The surface this nanobody covered on its target, a cyclic nucleotide-binding domain-containing protein from Pseudonocardiales, was mostly loops, with a few strand residues alongside. All structures and binding effects here came from computer prediction, not laboratory measurement.

Target: MSSPPAPGLYCVFRRREVVIPAGDQLPYVDEDWADALVVVASGEVDLCCSRGGSRRFGPGSLLFFVGLGLVALRNPGLGPTVLVAHSRS

Starting nanobody: EVQLQESGGGLVQAGGSLRLSCAASGRTDILDFMGWFRQAPGKEREFVAEIEISDGSTYYADSVKGRFTISRDNAKNTVYLQMNSLKPEDTAVYYCAAVDRYNPRLKYWGQGTQVTVSS

The two are predicted to dock like this:
Amino acid sequence: MSSPPAPGLYCVFRRREVVIPAGDQLPYVDEDWADALVVVASGEVDLCCSRGGSRRFGPGSLLFFVGLGLVALRNPGLGPTVLVAHSRS
Amino acid sequence: EVQLQESGGGLVQAGGSLRLSCAASGRTDILDFMGWFRQAPGKEREFVAEIEISDGSTYYADSVKGRFTISRDNAKNTVYLQMNSLKPEDTAVYYCAAVDRYNPRLKYWGQGTQVTVSS
């Protein structure tokens, strides 16, 4: 990199991977996913709602979880599910 | 209550191809995913590929992407694993597996079929 970047012009995001093993689920809390854009990187994930029901998303899905009334993230498949979260904090 | 029977294994030279089949019988209406695992001697069983029964979505382990293809016939009770560009590292017993729609922790397993890739 041959020149320094200008102050205040950067977008800063934090990236993390969350792996849900086959047949498993994660309990959901808004704090873990606050301000996060979530990509399903591989596998499938069911978004399980407190009022019942679920909706399934596959690789390439772009999701925001906060405020949907979720109680769990479930892997319905045989392989691992990998979620990648991008957040400002 | 679900039975899975693999077939199609055998001996093949490196660079060759094989197609495995897995026929499901019994209560097949409860199946959500079907797929393949493999286990080489002295190693743990590893995931290879899966297909979602309802919509045909597929997923592969990184080690087989681009070489293996999972598919399902129109009868929806048989899945196939087309294995191309085989390597000696692919030598293993291949197991068909299926997942119960109502309890994803419950898996059904076949007895396995041997695939041997000679150099």

Numbering runs sequentially along each chain, without an antibody scheme. At the start, the binder's framework and all three binding loops (CDRs) gathered around target Leu78, while binder Asp32 and Glu52 formed salt bridges with target Arg56, and binder Arg105 with target Asp24. Each trial was compared with the working design, the best one so far.

The first trial combined p.Pro104Tyr and p.Lys107Phe in CDR3. Pro104 had only grazed target Gly23 and Arg74 through Pro76, while Lys107 lay against target Leu78. Together, the replacements greatly increased predicted affinity and were carried forward. Tyr104 rested on target Gly23, Asp24 and Arg74, and Phe107 on Ala22 and Leu78. Binder Phe47 also gained target Pro80, and Val99 gained Gly77. The rings probably buried more surface, though their separate shares were unknown.

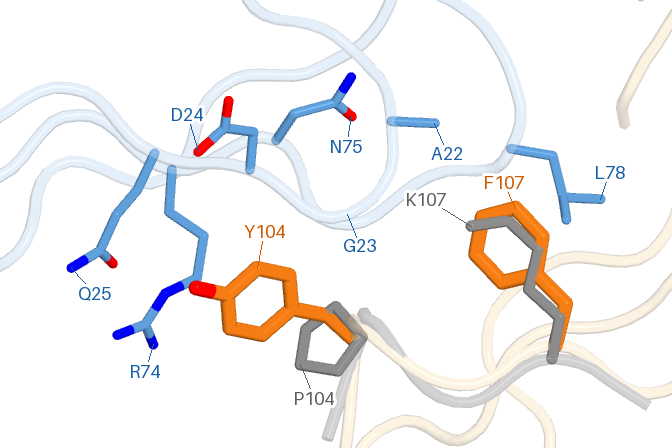
Replacements p.Pro104Tyr and p.Lys107Phe near target Ala22, Gly23, Asp24, Arg74 and Leu78, with old side chains gray, new ones orange and target residues blue. Only one of the repeated predictions is pictured each time, with dashes for its possible hydrogen bonds; the text counts only contacts that most of the models share.

Next came p.Phe33Tyr with p.Tyr104Pro. In CDR1, Phe33 had contacted target Glu44, Pro76, Gly77 and Leu78, while Tyr104 covered Gly23, Asp24 and Arg74. This was likely a far poorer binder than the working design. It could not be placed reliably on the target. Losing the ring at 104 or adding a hydroxyl at 33 could have been responsible.

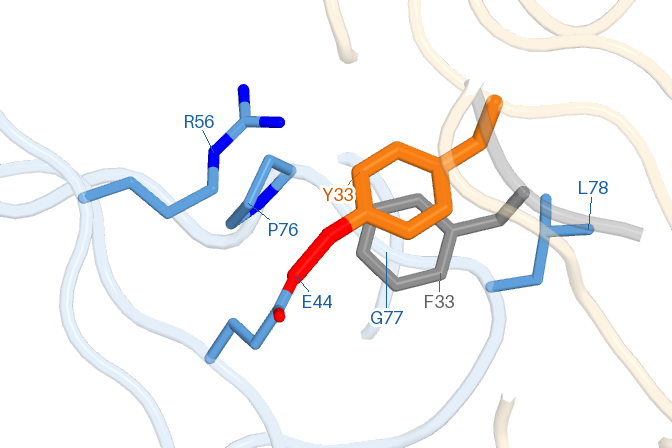
Replacement p.Phe33Tyr beside target Glu44, Pro76, Gly77 and Leu78.

The third trial paired p.Ala97Leu with p.Phe107Met, both at CDR3 residues touching target Leu78, with Phe107 also reaching Ala22. The pair rendered the binder much less potent in the prediction. Its position was uncertain, leaving crowding at 97 and the loss of a flat ring at 107 as possible causes.

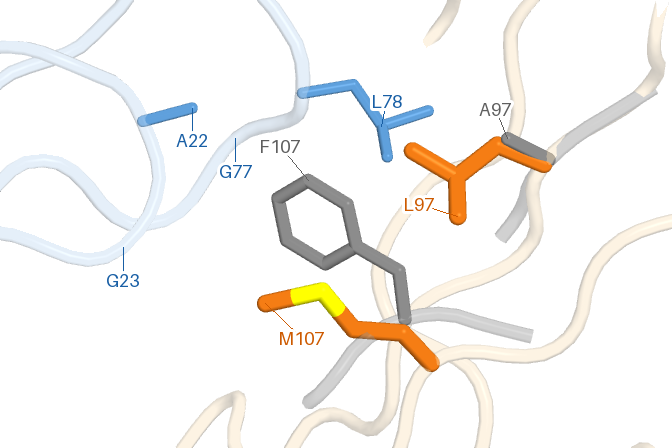
Replacements p.Ala97Leu and p.Phe107Met, laid onto the earlier pose, near target Ala22 and Leu78.

Then p.Phe107Leu was tried alone, changing the ring that lay against target Ala22 and Leu78. It sharply decreased predicted affinity. Leu107 only brushed Leu78 and no longer reached Ala22, and binder Val99 lost target Gly77. Hydrophobicity alone was apparently insufficient here, and the ring's reach and shape probably mattered.

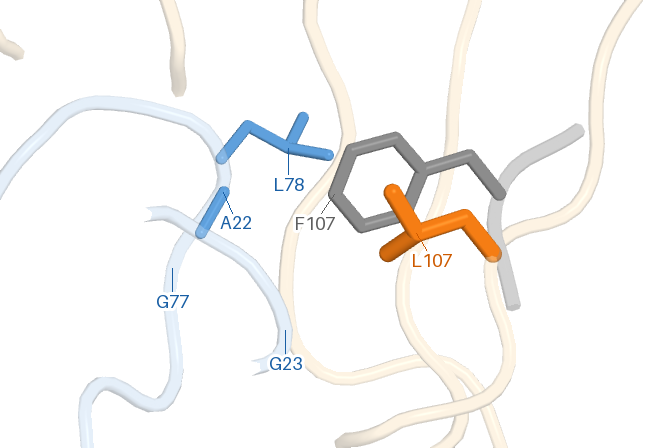
Replacement p.Phe107Leu near target Ala22, Gly77 and Leu78.

In CDR2, p.Glu52Asn replaced an acid that formed a salt bridge with target Arg56 but also sat close to the negative Glu44. The result was likely a better binder and became the working design. Asn52 gave up the salt bridge and hydrogen-bonded to Glu44. Turning a repulsion into a hydrogen bond seemed to outweigh the loss, perhaps because binder Asp32 could still pair with Arg56.

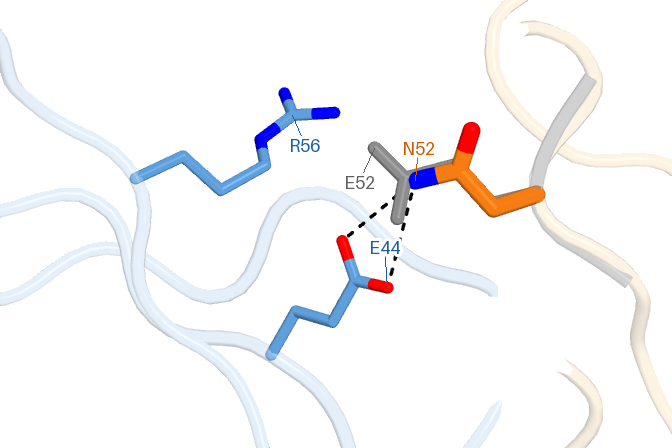
Replacement p.Glu52Asn with target Glu44 and Arg56.

The sixth trial joined p.Asn52Glu to p.Tyr104Met. Asn52 had been bonded to target Glu44, and Tyr104 by now lay across Gly23, Asp24, Gln25 and Arg74. These replacements left the binder far less potent in the model. No dependable binding arrangement emerged. Glutamate had already fared worse at 52, presumably through repulsion, so the methionine's own effect remained unclear.

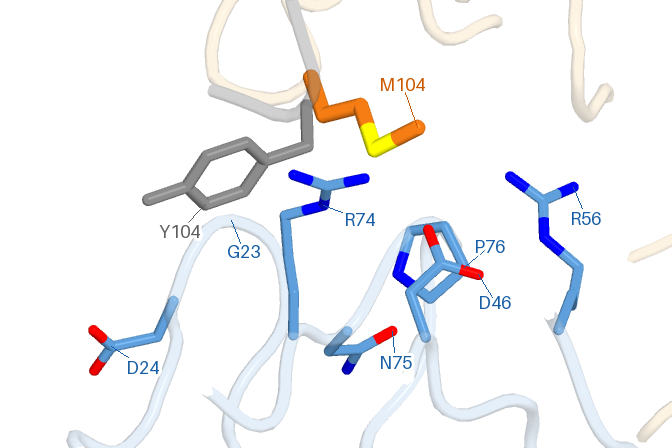
Replacement p.Tyr104Met near target Gly23, Asp24 and Arg74.

Another CDR3 trial combined p.Val99Ile and p.Phe107Leu. Val99 had touched target Gly77 and Leu78, and Phe107 had touched Ala22, Gly23 and Leu78. Predicted affinity fell steeply. The new contacts could not be trusted, but Leu107 had been costly alone and might have explained the drop without any harm from isoleucine.

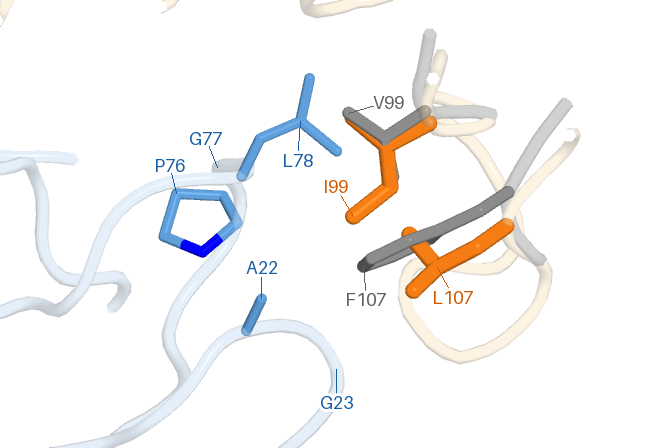
Replacements p.Val99Ile and p.Phe107Leu near target Ala22, Gly23, Gly77 and Leu78.

The eighth trial introduced p.Glu50Ser and p.Tyr104Phe. In CDR2, Glu50 had lain against target Leu78 and hydrogen-bonded to the backbone of Leu78 and Gly79, while Tyr104 covered Gly23 through Gln25 and Arg74. The variant was likely a much poorer binder. Its placement was unresolved. Serine was plausibly too short to reach that backbone, although the missing tyrosine hydroxyl could also have contributed.

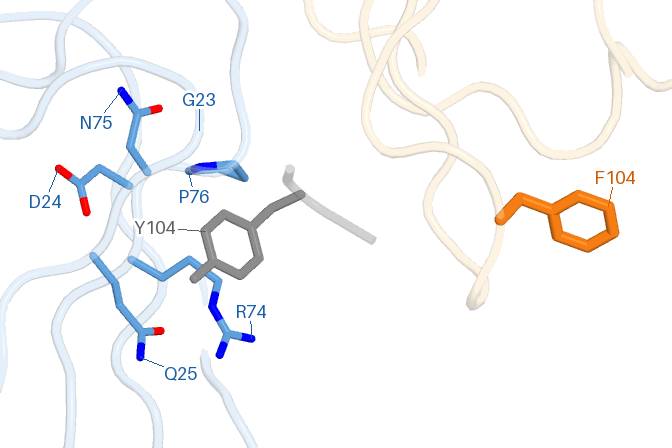
Replacement p.Tyr104Phe, laid onto the earlier pose, near target Gly23, Asp24, Gln25 and Arg74.

Two CDR2 replacements followed, p.Asp55Thr and p.Ser57Arg. Asp55 had held its negative charge near target Glu44, which Ser57 only skimmed. They made the binder more potent in the prediction and were both kept. Thr55 and Arg57 each made only marginal contact with Glu44, so direct contacts explained little. A less negative loop probably suited this acidic neighbor, but neither replacement was tested alone.

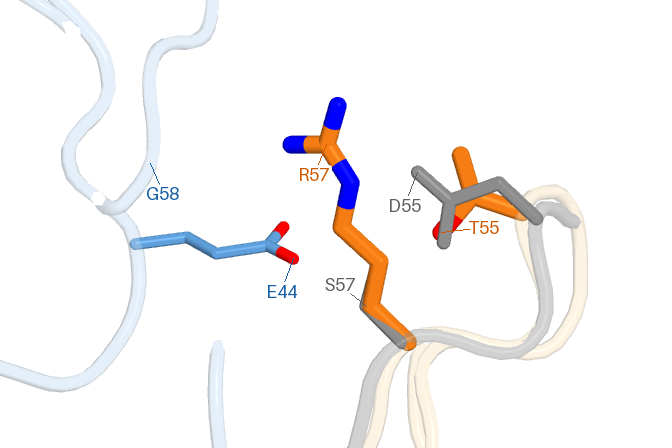
Replacements p.Asp55Thr and p.Ser57Arg near target Glu44 and Gly58.

The tenth trial paired p.Asn52Arg with p.Ala98Pro. Asn52 had hydrogen-bonded to target Glu44, and Ala98 in CDR3 had been at the fringe of Leu78. The change greatly decreased predicted affinity. The model gave no reliable picture of the complex. Arginine might have been too long or been repelled by target Arg56, or proline might have distorted the base of CDR3.

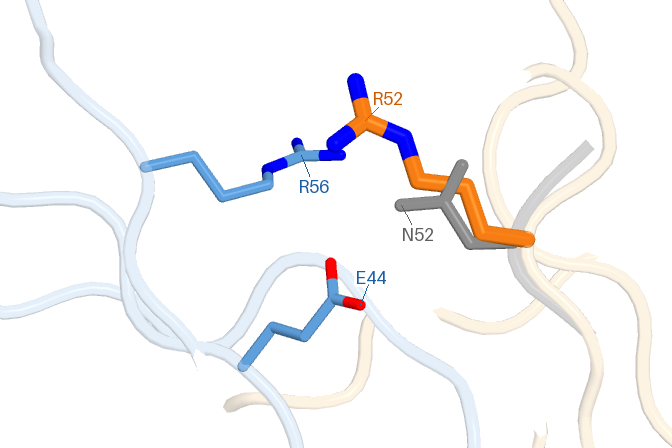
Replacement p.Asn52Arg, laid onto the earlier pose, with target Glu44 and Arg56.

Next, p.Tyr59Ser replaced a CDR2 ring that rested on target Gly43, Glu44 and Pro59 and hydrogen-bonded to Glu44. This binder was likely on par with the working design, which was retained. Ser59 bonded to the backbone of Gly43, while binder Arg57 gained a salt bridge with Glu44 and contact with Gly58. Binder Tyr104 lost its packing against Gln25. The gains and losses seemed to cancel.

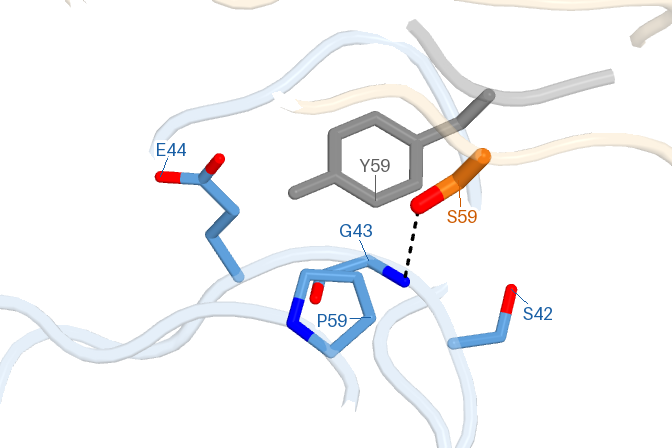
Replacement p.Tyr59Ser near target Gly43, Glu44 and Pro59.

The twelfth trial, p.Tyr104His, changed the residue that covered target Gly23, Asp24, Gln25 and Arg74 and now also hydrogen-bonded to Gln25. It rendered the binder neither more nor less potent in the model and was not adopted. His104 settled against Arg74 and Pro76. A smaller polar ring could apparently find an equivalent seat, suggesting that the Gln25 bond was dispensable.

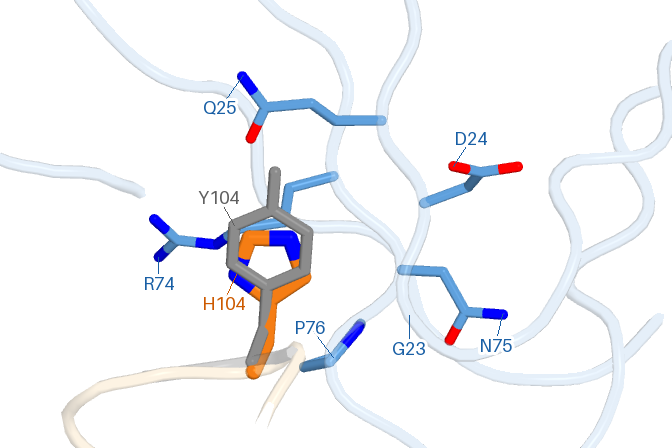
Replacement p.Tyr104His near target Gln25, Arg74 and Pro76.

Then p.Asp32Tyr was combined with p.Tyr104Pro. Asp32 in CDR1 had formed the salt bridge with target Arg56, and Tyr104 had spanned Gly23 through Gln25 and Arg74. The replacements heavily decreased predicted affinity. The binder's position became doubtful, and losing either the charge pair or the ring could have been the cause.

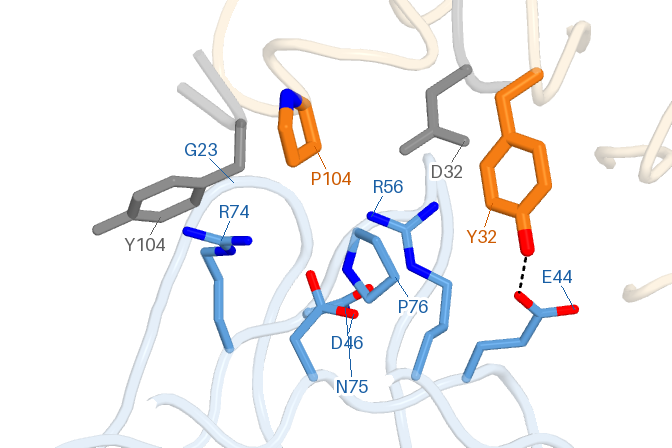
Replacements p.Asp32Tyr and p.Tyr104Pro near target Gly23, Arg56 and Arg74.

The fourteenth trial, p.Ala97Ser, altered a small side chain adjoining target Leu78. The variant was likely about as good a binder as the working design, which stayed unchanged. Ser97 kept the Leu78 contact, suggesting room for a hydroxyl but no benefit from it.

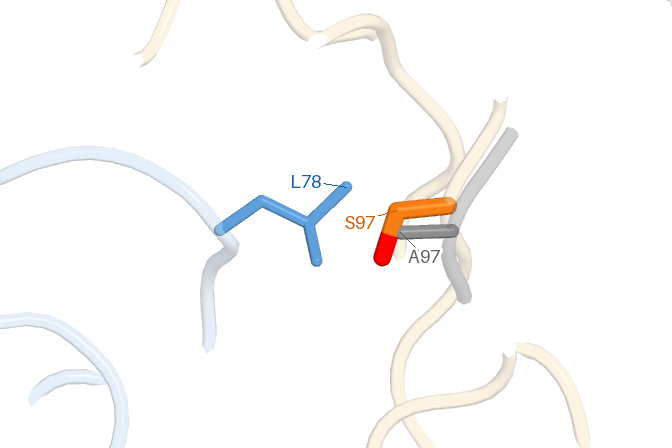
Replacement p.Ala97Ser beside target Leu78.

With p.Ala97Val, the same alanine next to target Leu78 became a branched residue. This left the binder's predicted potency about the same, and alanine was retained. Val97 also touched Leu78, so modest extra bulk seemed tolerated without reward.

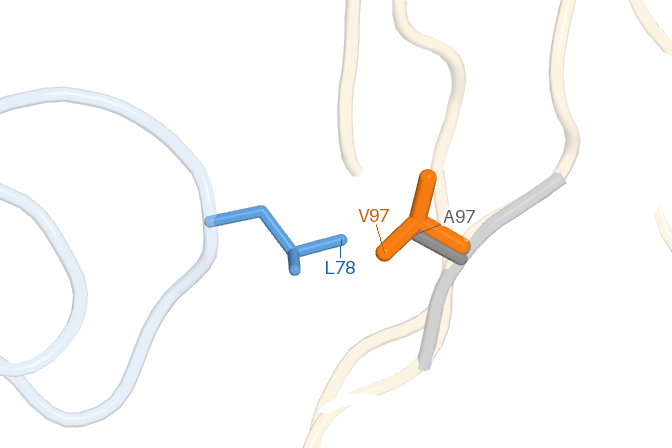
Replacement p.Ala97Val beside target Leu78.

The sixteenth trial combined p.Phe33Leu and p.Arg57Ile. Phe33 had lain across target Glu44, Pro76, Gly77 and Leu78, whereas Arg57 only edged Glu44. The pair greatly decreased predicted affinity. No trustworthy complex was obtained. Phe33's broad contact made it the likelier cause, though removing a positive charge near Glu44 might also have hurt.

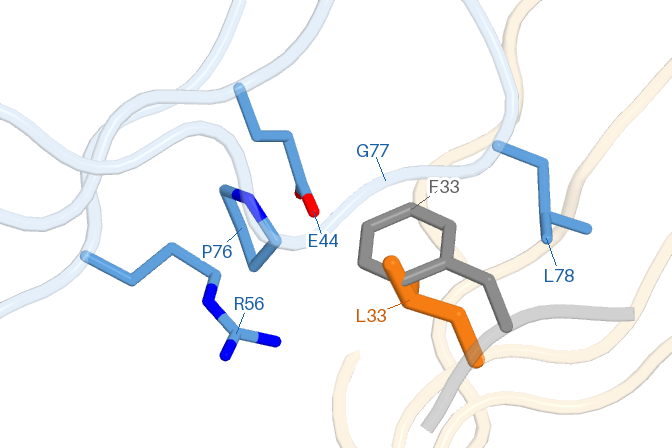
Replacement p.Phe33Leu beside target Glu44, Pro76, Gly77 and Leu78.

The best design overall came from the ninth trial and carried p.Glu52Asn, p.Asp55Thr, p.Ser57Arg, p.Pro104Tyr and p.Lys107Phe. It was predicted to bind far better than the start, with a confidently modelled interface.

Final nanobody: EVQLQESGGGLVQAGGSLRLSCAASGRTDILDFMGWFRQAPGKEREFVAEINISTGRTYYADSVKGRFTISRDNAKNTVYLQMNSLKPEDTAVYYCAAVDRYNYRLFYWGQGTQVTVSS

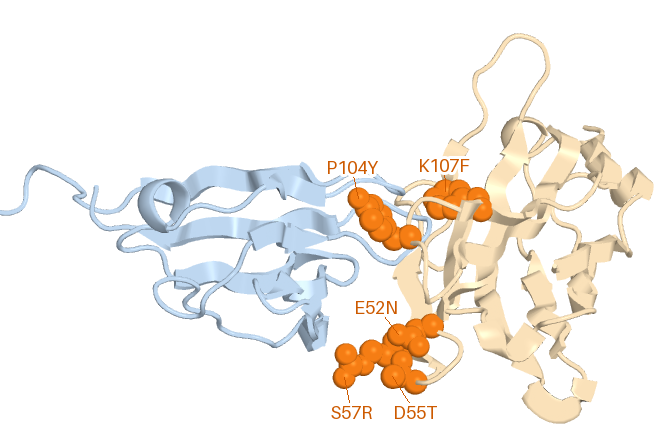
The final complex, with the target pale blue, the binder pale orange and side chains that differ from the start as orange spheres.

For this target, the predictions favored enclosing Leu78 with binder Phe33, Phe37, Phe47, Ala97, Val99 and Phe107, while Glu50 hydrogen-bonded to the backbone of that loop. Phenylalanine over leucine at 107 was the clearest preference. Position 97 accepted alanine, serine or valine, and 104 did equally well with tyrosine or histidine against target Arg74.

Near target Glu44, the predictions favored a neutral hydrogen-bonding residue at binder position 52 and a less acidic CDR2, as with the Thr55 and Arg57 pair, while 59 accepted tyrosine or serine. Binder Asp32 supplied the partner for target Arg56.

The main things they argued against were an acid facing target Glu44 and an aliphatic residue at binder position 107. Replacing binder Asp32, Phe33 or Glu50, or putting proline at 98, also looked risky, but each was tried only alongside another replacement.